# A minibinder against inosine-5'-monophosphate dehydrogenase

The site on inosine-5'-monophosphate dehydrogenase posed a problem of mixed chemistry. A patch of leucine, valine and phenylalanine lay between arginines and lysines at one end and a glutamate at the other. A binder had to cover the oily surface while leaving those charges with either water or a polar partner.

Target sequence: MTVREYMTPNPVTVSPQTPVSEAAERMKRGQFRRLPVMQGDELVGIVTDRDLKEAMPSDATALSIWEIGYLIARLTVGEIMTKQPLTVVDTLPLQAAAKILLEAKVGGLPVMHGGKLVGVITVTDVLRAFLEREAELLVGAEETSAEASAGPR

Starting binder sequence: SEQYRKDMFELLKEIVDFGVEEAKLDGLTGYKPYAKEFLDIYNNEPPTHESIIKKIIILLKAFNF

Predicted structure:
Amino acid sequence: MTVREYMTPNPVTVSPQTPVSEAAERMKRGQFRRLPVMQGDELVGIVTDRDLKEAMPSDATALSIWEIGYLIARLTVGEIMTKQPLTVVDTLPLQAAAKILLEAKVGGLPVMHGGKLVGVITVTDVLRAFLEREAELLVGAEETSAEASAGPR
Amino acid sequence: SEQYRKDMFELLKEIVDFGVEEAKLDGLTGYKPYAKEFLDIYNNEPPTHESIIKKIIILLKAFNF
């Protein structure tokens, strides 16, 4: 199993100049929790739904409604994105990608082929892949032995 | 192999811990019944293909709430 087999290919992207509000809308419309940030053909960052939430004022009593609106209207993806994001290559074994996701404490990674963005791999993609593999193995185990016939060992 | 299933059991527990921390940071509480169900299986069932499938299904539900 490789990253390429289970990644989301040709992901929706934004630029550093994209307003935060537009990035939020693209995430909602596509049901994405993260978007790669591209400057031309170069991957320059990644932005998440949490990055958008954390960019909001945490104490509304300290700011007026007008100050909050002004700050939100001015924010761009480039101001809040994670720069120099960790990436994986599309040929990487899926289990190695899972380990990288967990060690980096991120829900998804940009996938690269020959220096170009080709997809995004997420924890959910890894879980689906493992489910498909385990379901295949379970069918084989059920055909040879039921759990009751295996007995305690 | 039995080592493969044990390694998968541990990996799924790490994914649970990651998902719980992500839900707490996002202020979500809908994960709690799924986390309890996962831990019941983790603590009380051997690492068979069936118990691994149960845990993966629980995690997929938890990430989609």

All structures, and all verdicts on whether binding rose, fell or held, were computed rather than measured.

In the starting model, the binder's first helix laid Met8, Leu11, Ile15 and Phe18 along the patch, and its Glu22 and Asp26 paired with target arginines. Its third helix covered the target from Leu127 to Leu138. Each step mutated the reference, meaning the best design so far, and its mutations were dropped unless they improved on it.

## The nonpolar patch and its margins

Step 1 changed glutamate 14 to phenylalanine and glutamate 50 to tyrosine. According to the prediction, the pair made the binder far worse at holding the target. Glu14 had only grazed target Leu102, and Glu50 had rested against target Leu138. The variant could not be placed reliably, so neither new ring could be singled out as the cause.

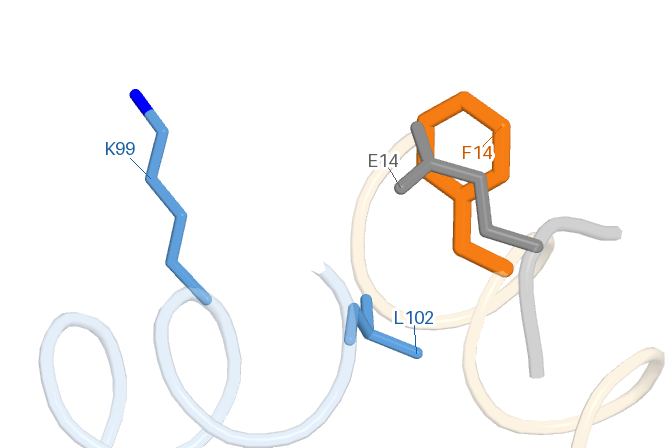
Glutamate 14 to phenylalanine near target Lys99 and Leu102, with the old side chain gray, the new one orange and target residues blue. The close-ups each come from a single predicted structure, whose polar contacts are dashed; the text goes by what most predictions agree on, which may be fewer bonds.

Step 2 changed methionine 8 to phenylalanine and isoleucine 56 to tyrosine. Afterwards, the binder was predicted to hold on far more loosely than the reference. Both original residues had touched target Phe130, with Ile56 also meeting Leu127 and Leu131. No trustworthy complex emerged, but bulkier rings may have crowded an already filled space.

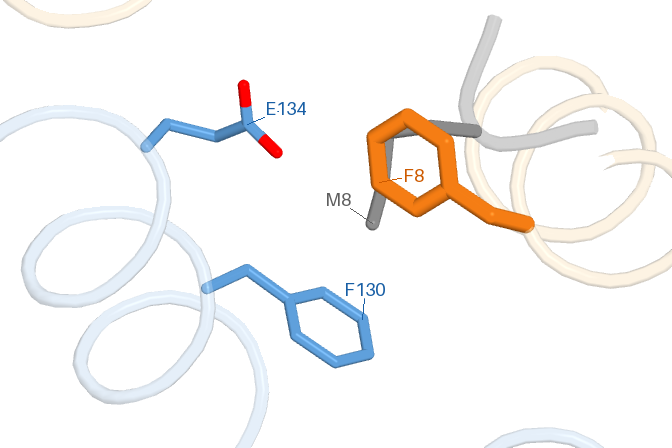
Methionine 8 to phenylalanine, laid onto the earlier pose beside target Phe130 and Glu134.

Step 3 changed phenylalanine 63 to arginine. Put simply, the modelled binder stuck less tightly. From the binder's tail, Phe63 had covered target Val123 and Leu127. The arginine's placement was uncertain, though a charged group would plausibly be a poor cover for these hydrocarbon side chains.

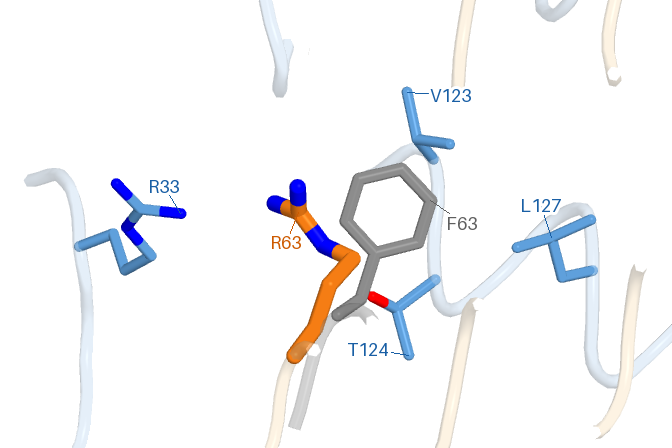
Phenylalanine 63 to arginine, laid onto the earlier pose near target Arg33, Val123, Thr124 and Leu127.

Step 4 changed glutamate 14 to aspartate and isoleucine 56 to glutamine. For predicted binding, this was close to a non-event, and the reference stood. Asp14 settled against target Leu102, while Gln56 kept target Leu131 but let go of Leu127 and Phe130. The binder also shifted: its Leu11 reached target Gln95 and Ala98 and its Leu12 reached Phe130, while its Tyr4 left Glu134 and its Phe18 left Gly107. The gains may have offset the losses.

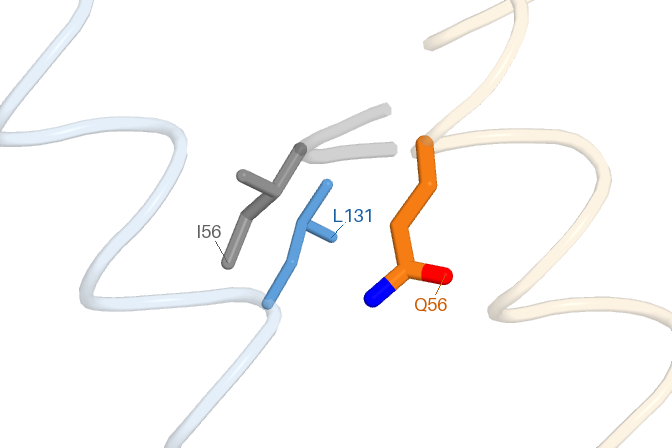
Isoleucine 56 to glutamine beside target Leu131, with the old binder laid onto the new pose.

## The basic rim

Step 5 changed aspartate 26 to isoleucine and leucine 59 to lysine. By the prediction, this left the binder much worse at gripping the target. Asp26 had formed salt bridges with target Arg33 and Arg50 and a backbone hydrogen bond with Lys53, while Leu59 had lain on target Leu127. The variant had no dependable structure. Removing an acid from among arginines and putting a charge against a leucine could each have been costly.

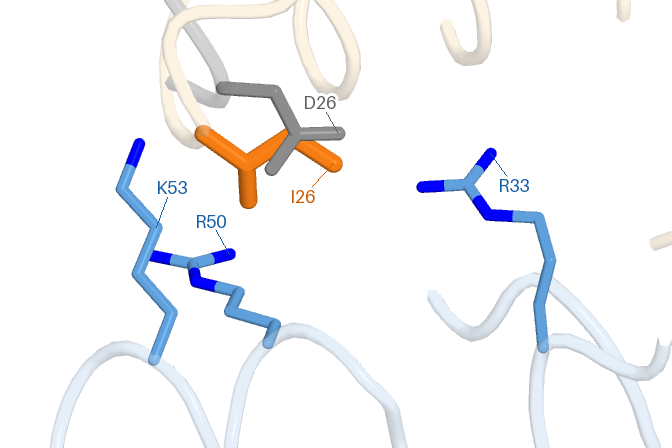
Aspartate 26 to isoleucine among target Arg33, Arg50 and Lys53.

Step 6 changed glutamate 14 to alanine. With this mutation, the computed hold was looser than the reference's. The marginal contact between Glu14 and target Leu102 hardly explained that, and the new contacts were unresolved. Since aspartate had been tolerated in step 4, albeit with a second mutation, a negative charge near target Lys99 may have been useful.

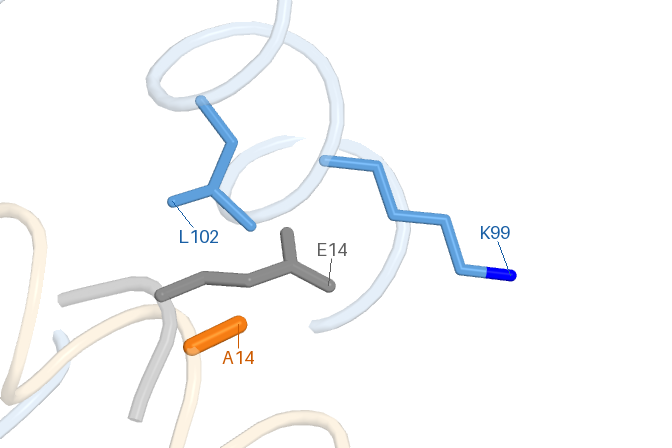
Glutamate 14 to alanine near target Lys99 and Leu102.

## The pocket at target Val106 and the helix around Glu134

Step 7 changed phenylalanine 18 to methionine and phenylalanine 63 to leucine. In short, the binder was expected to stick less tightly. Phe18 had nestled among target Leu102, Lys105, Val106, Gly107 and Val123, and Phe63 against Val123 and Leu127. Both replacements were nonpolar, which suggested that ring size or shape mattered at one or both positions, but no reliable model showed which.

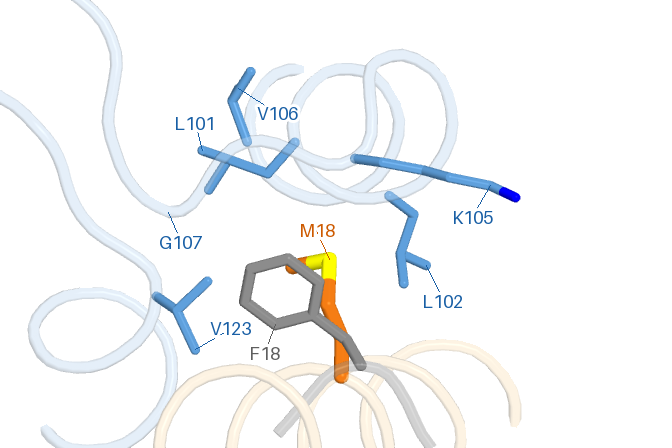
Phenylalanine 18 to methionine among target Leu102, Lys105, Val106, Gly107 and Val123.

Step 8 changed phenylalanine 18 to serine. This amounted to a large loss for predicted binding. Although the variant's position was uncertain, a small polar serine could scarcely span the space between target Leu102 and Val123 as the ring had, and probably left the pocket unfilled.

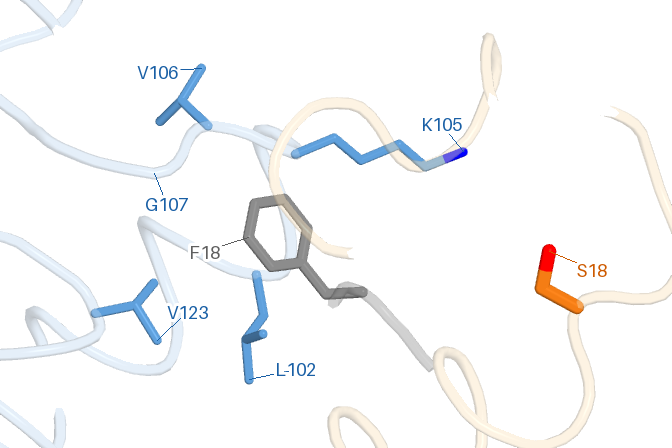
Phenylalanine 18 to serine, laid onto the earlier pose near target Leu102, Val106 and Val123.

Step 9 changed tyrosine 4 to histidine and histidine 49 to asparagine. The calculation rated the binder worse at holding the target. From the first and third helices, Tyr4 and His49 had each hydrogen-bonded to target Glu134, and His49 had also leaned on Leu137 and Leu138. The shorter replacements may have failed to reach the glutamate, but their contacts could not be established.

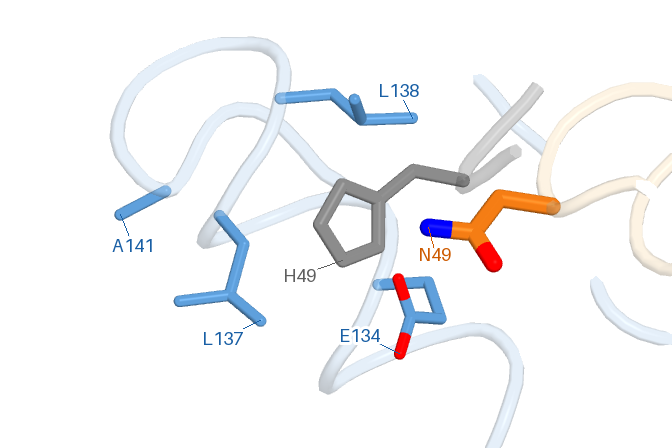
Histidine 49 to asparagine near target Glu134, Leu137 and Leu138.

Step 10 changed tyrosine 4 to glutamate and leucine 60 to histidine. After these mutations, the modelled binder held on more loosely than the reference, with no clear placement. Glu4 might have repelled target Glu134, the tyrosine's former partner. His60 brought a polar ring to where leucine had fitted against target Leu127 and Arg128. Either could have been responsible.

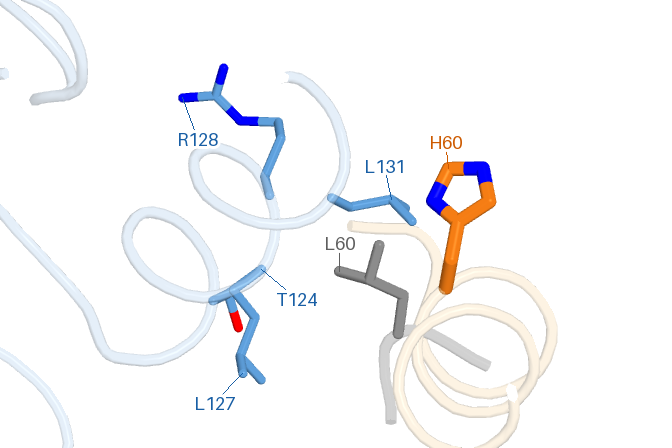
Leucine 60 to histidine near target Thr124, Leu127, Arg128 and Leu131.

Step 11 changed phenylalanine 18 to glutamate. Simply put, the binder was predicted to stick far less tightly. No convincing arrangement was found. Glutamate presumably gave up the ring's broad contact with target Leu102, Val106 and Val123, and a carboxylate is expensive to take out of water.

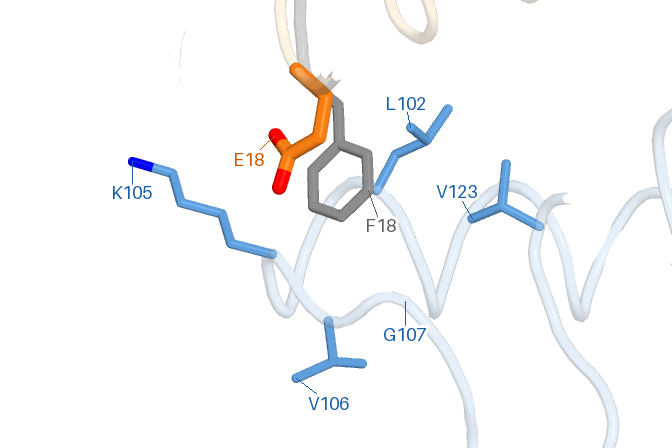
Phenylalanine 18 to glutamate, laid onto the earlier pose near target Leu102, Lys105, Val106 and Val123.

Step 12 changed histidine 49 to asparagine alone. It counted as a loss for computed binding, so this half of step 9 was unfavorable by itself. Asparagine can donate a hydrogen bond, but perhaps could not both reach target Glu134 and cover Leu137 and Leu138 as histidine had. The structure was too uncertain to check.

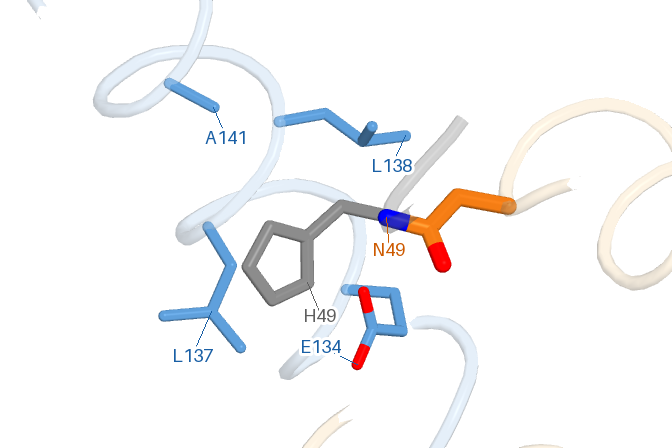
Histidine 49 to asparagine beside target Glu134, Leu137, Leu138 and Ala141.

Step 13 changed tyrosine 4 to phenylalanine and glutamate 50 to aspartate. According to the model, the binder became far worse at holding the target. Phenylalanine lacked the hydroxyl for bonding to target Glu134, and aspartate had less reach toward target Leu138 while remaining negative. The variant gave no credible pose, and the two effects could not be separated.

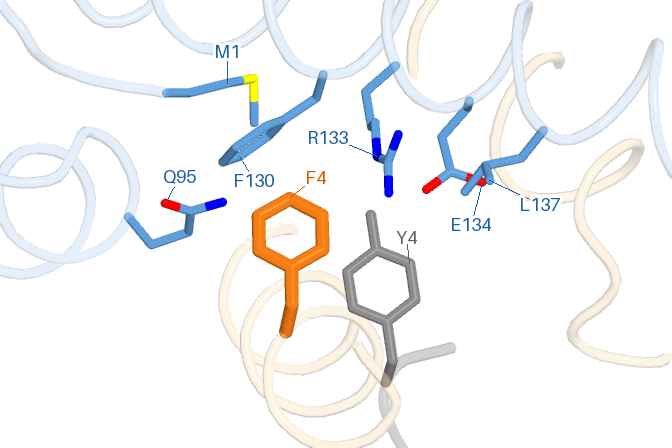
Tyrosine 4 to phenylalanine, laid onto the earlier pose near target Phe130, Arg133, Glu134 and Leu137.

Step 14 changed glutamate 50 to lysine and lysine 55 to glutamine. The binder was then predicted to hold on far more tightly, and it became the new reference. The contacts did not explain this: Lys50 lay against target Leu138 just as Glu50 had, and position 55 had no lasting target contact before or after. A positive charge may have suited the nearby target Glu142 and Glu147, but neither mutation was tested alone.

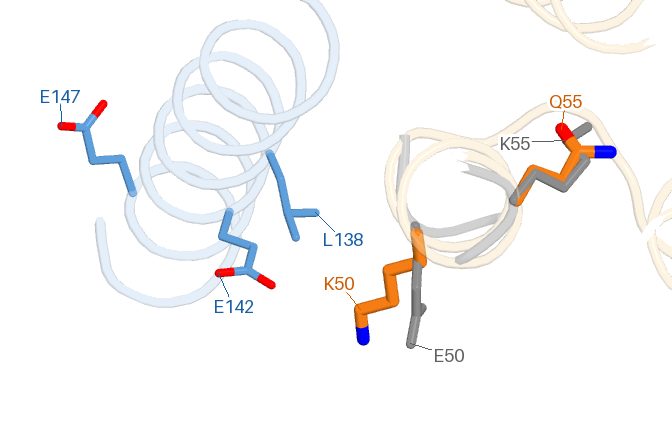
Glutamate 50 to lysine and lysine 55 to glutamine, with target Leu138, Glu142 and Glu147.

Step 15 changed phenylalanine 18 to arginine. In plain terms, the modelled binder stuck much less tightly. Arg18 hydrogen-bonded to the backbone of target Leu101 and Val106 and still touched Lys105 and Val106, but lost Leu102, Gly107 and Val123. Elsewhere, binder Glu22 lost its salt bridge to target Arg50, and binder Ile15 and Tyr4 lost their packing against Leu127 and Glu134, respectively. New hydrogen bonds apparently could not replace the ring's fit.

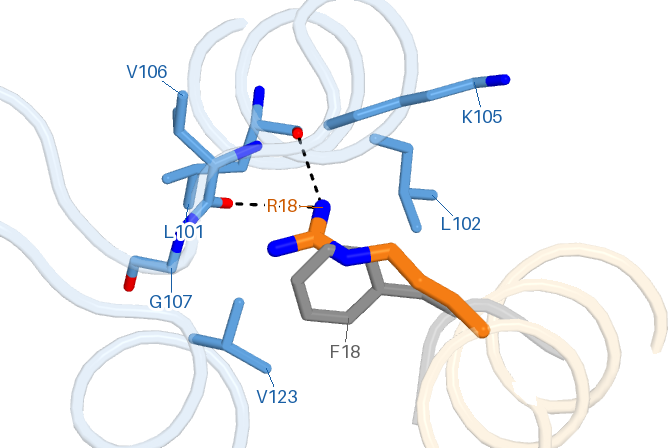
Phenylalanine 18 to arginine among target Leu101, Leu102, Lys105, Val106 and Val123.

Step 16 changed isoleucine 52 to tyrosine. This read as a heavy loss for predicted binding. Ile52, in the third helix, had sat against target Glu134. The larger tyrosine could not be located with confidence, but it may have crowded that glutamate and its hydrogen bonds to binder Tyr4 and His49.

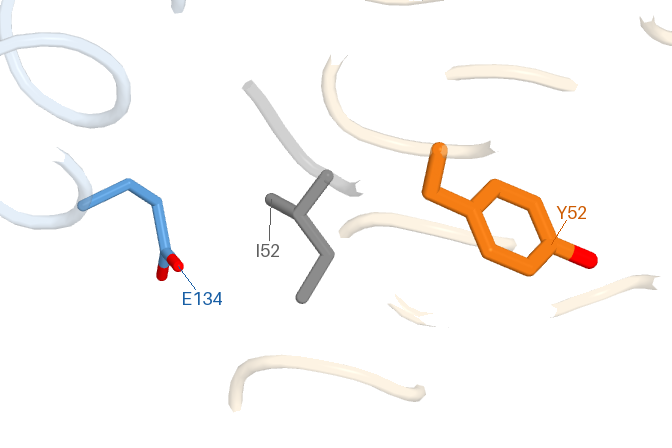
Isoleucine 52 to tyrosine, laid onto the earlier pose beside target Glu134.

## The loop after the binder's first helix

Step 17 changed leucine 28 to glutamate. According to the prediction, this made the binder better at holding the target, and it was kept. Neither side chain touched the target consistently, so the effect seemed indirect. Binder Phe63 left target Val123 and Leu127, while binder Phe65 and Ile15 gained contact with Val123, and binder Asn64 made a backbone hydrogen bond with target Arg33. Long-range attraction to the basic rim was also possible, but the contacts did not reveal why the tail rearranged.

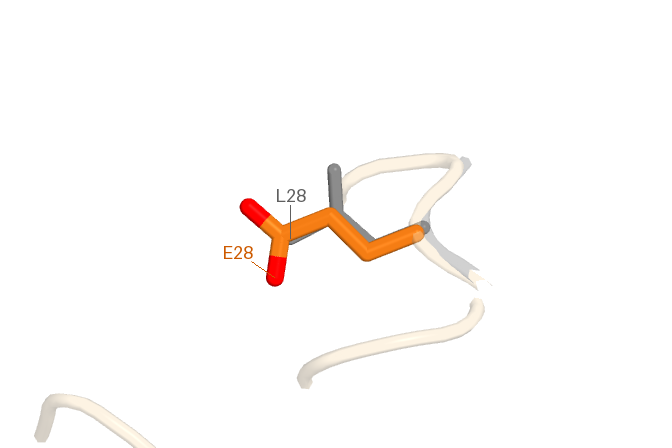
Leucine 28 to glutamate, with no target residue close enough to draw.

## The whole interface

The best design came from step 17 and was predicted to bind far better than the start. It carried leucine 28 to glutamate, glutamate 50 to lysine and lysine 55 to glutamine.

Final binder sequence: SEQYRKDMFELLKEIVDFGVEEAKLDGETGYKPYAKEFLDIYNNEPPTHKSIIKQIIILLKAFNF

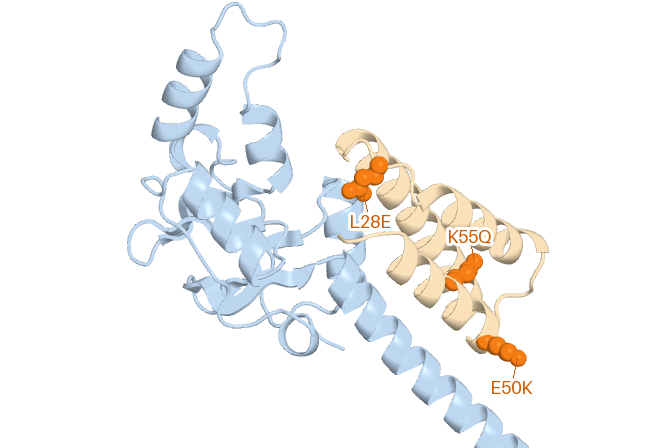
The final complex, with the target pale blue, the binder pale orange and the mutated side chains as orange spheres.

The predictions favored a nonpolar core built on binder Phe18 in the pocket at target Val106. Binder Met8, Leu11, Ile15, Ile53, Ile56, Ile57, Leu59 and Leu60 covered the adjoining patch, and a tail phenylalanine, finally Phe65, lay over target Val123 and Leu127.

Around that core, they favored complementary polar groups. Binder Glu14, Glu22 and Asp26 ended in salt bridges with the rim of target Lys99, Arg50 and Arg33, while binder Tyr4 and His49 hydrogen-bonded to target Glu134, with a compact isoleucine at position 52. Glutamate was preferred at binder position 28, as was Lys50 together with Gln55.

They disfavored small or charged residues at binder position 18, alanine at 14, asparagine at 49, tyrosine at 52 and arginine at 63. On the weaker evidence of paired mutations, they also argued against aromatic rings at 8 and 56, and against giving up Tyr4, Asp26, Leu59 or Leu60.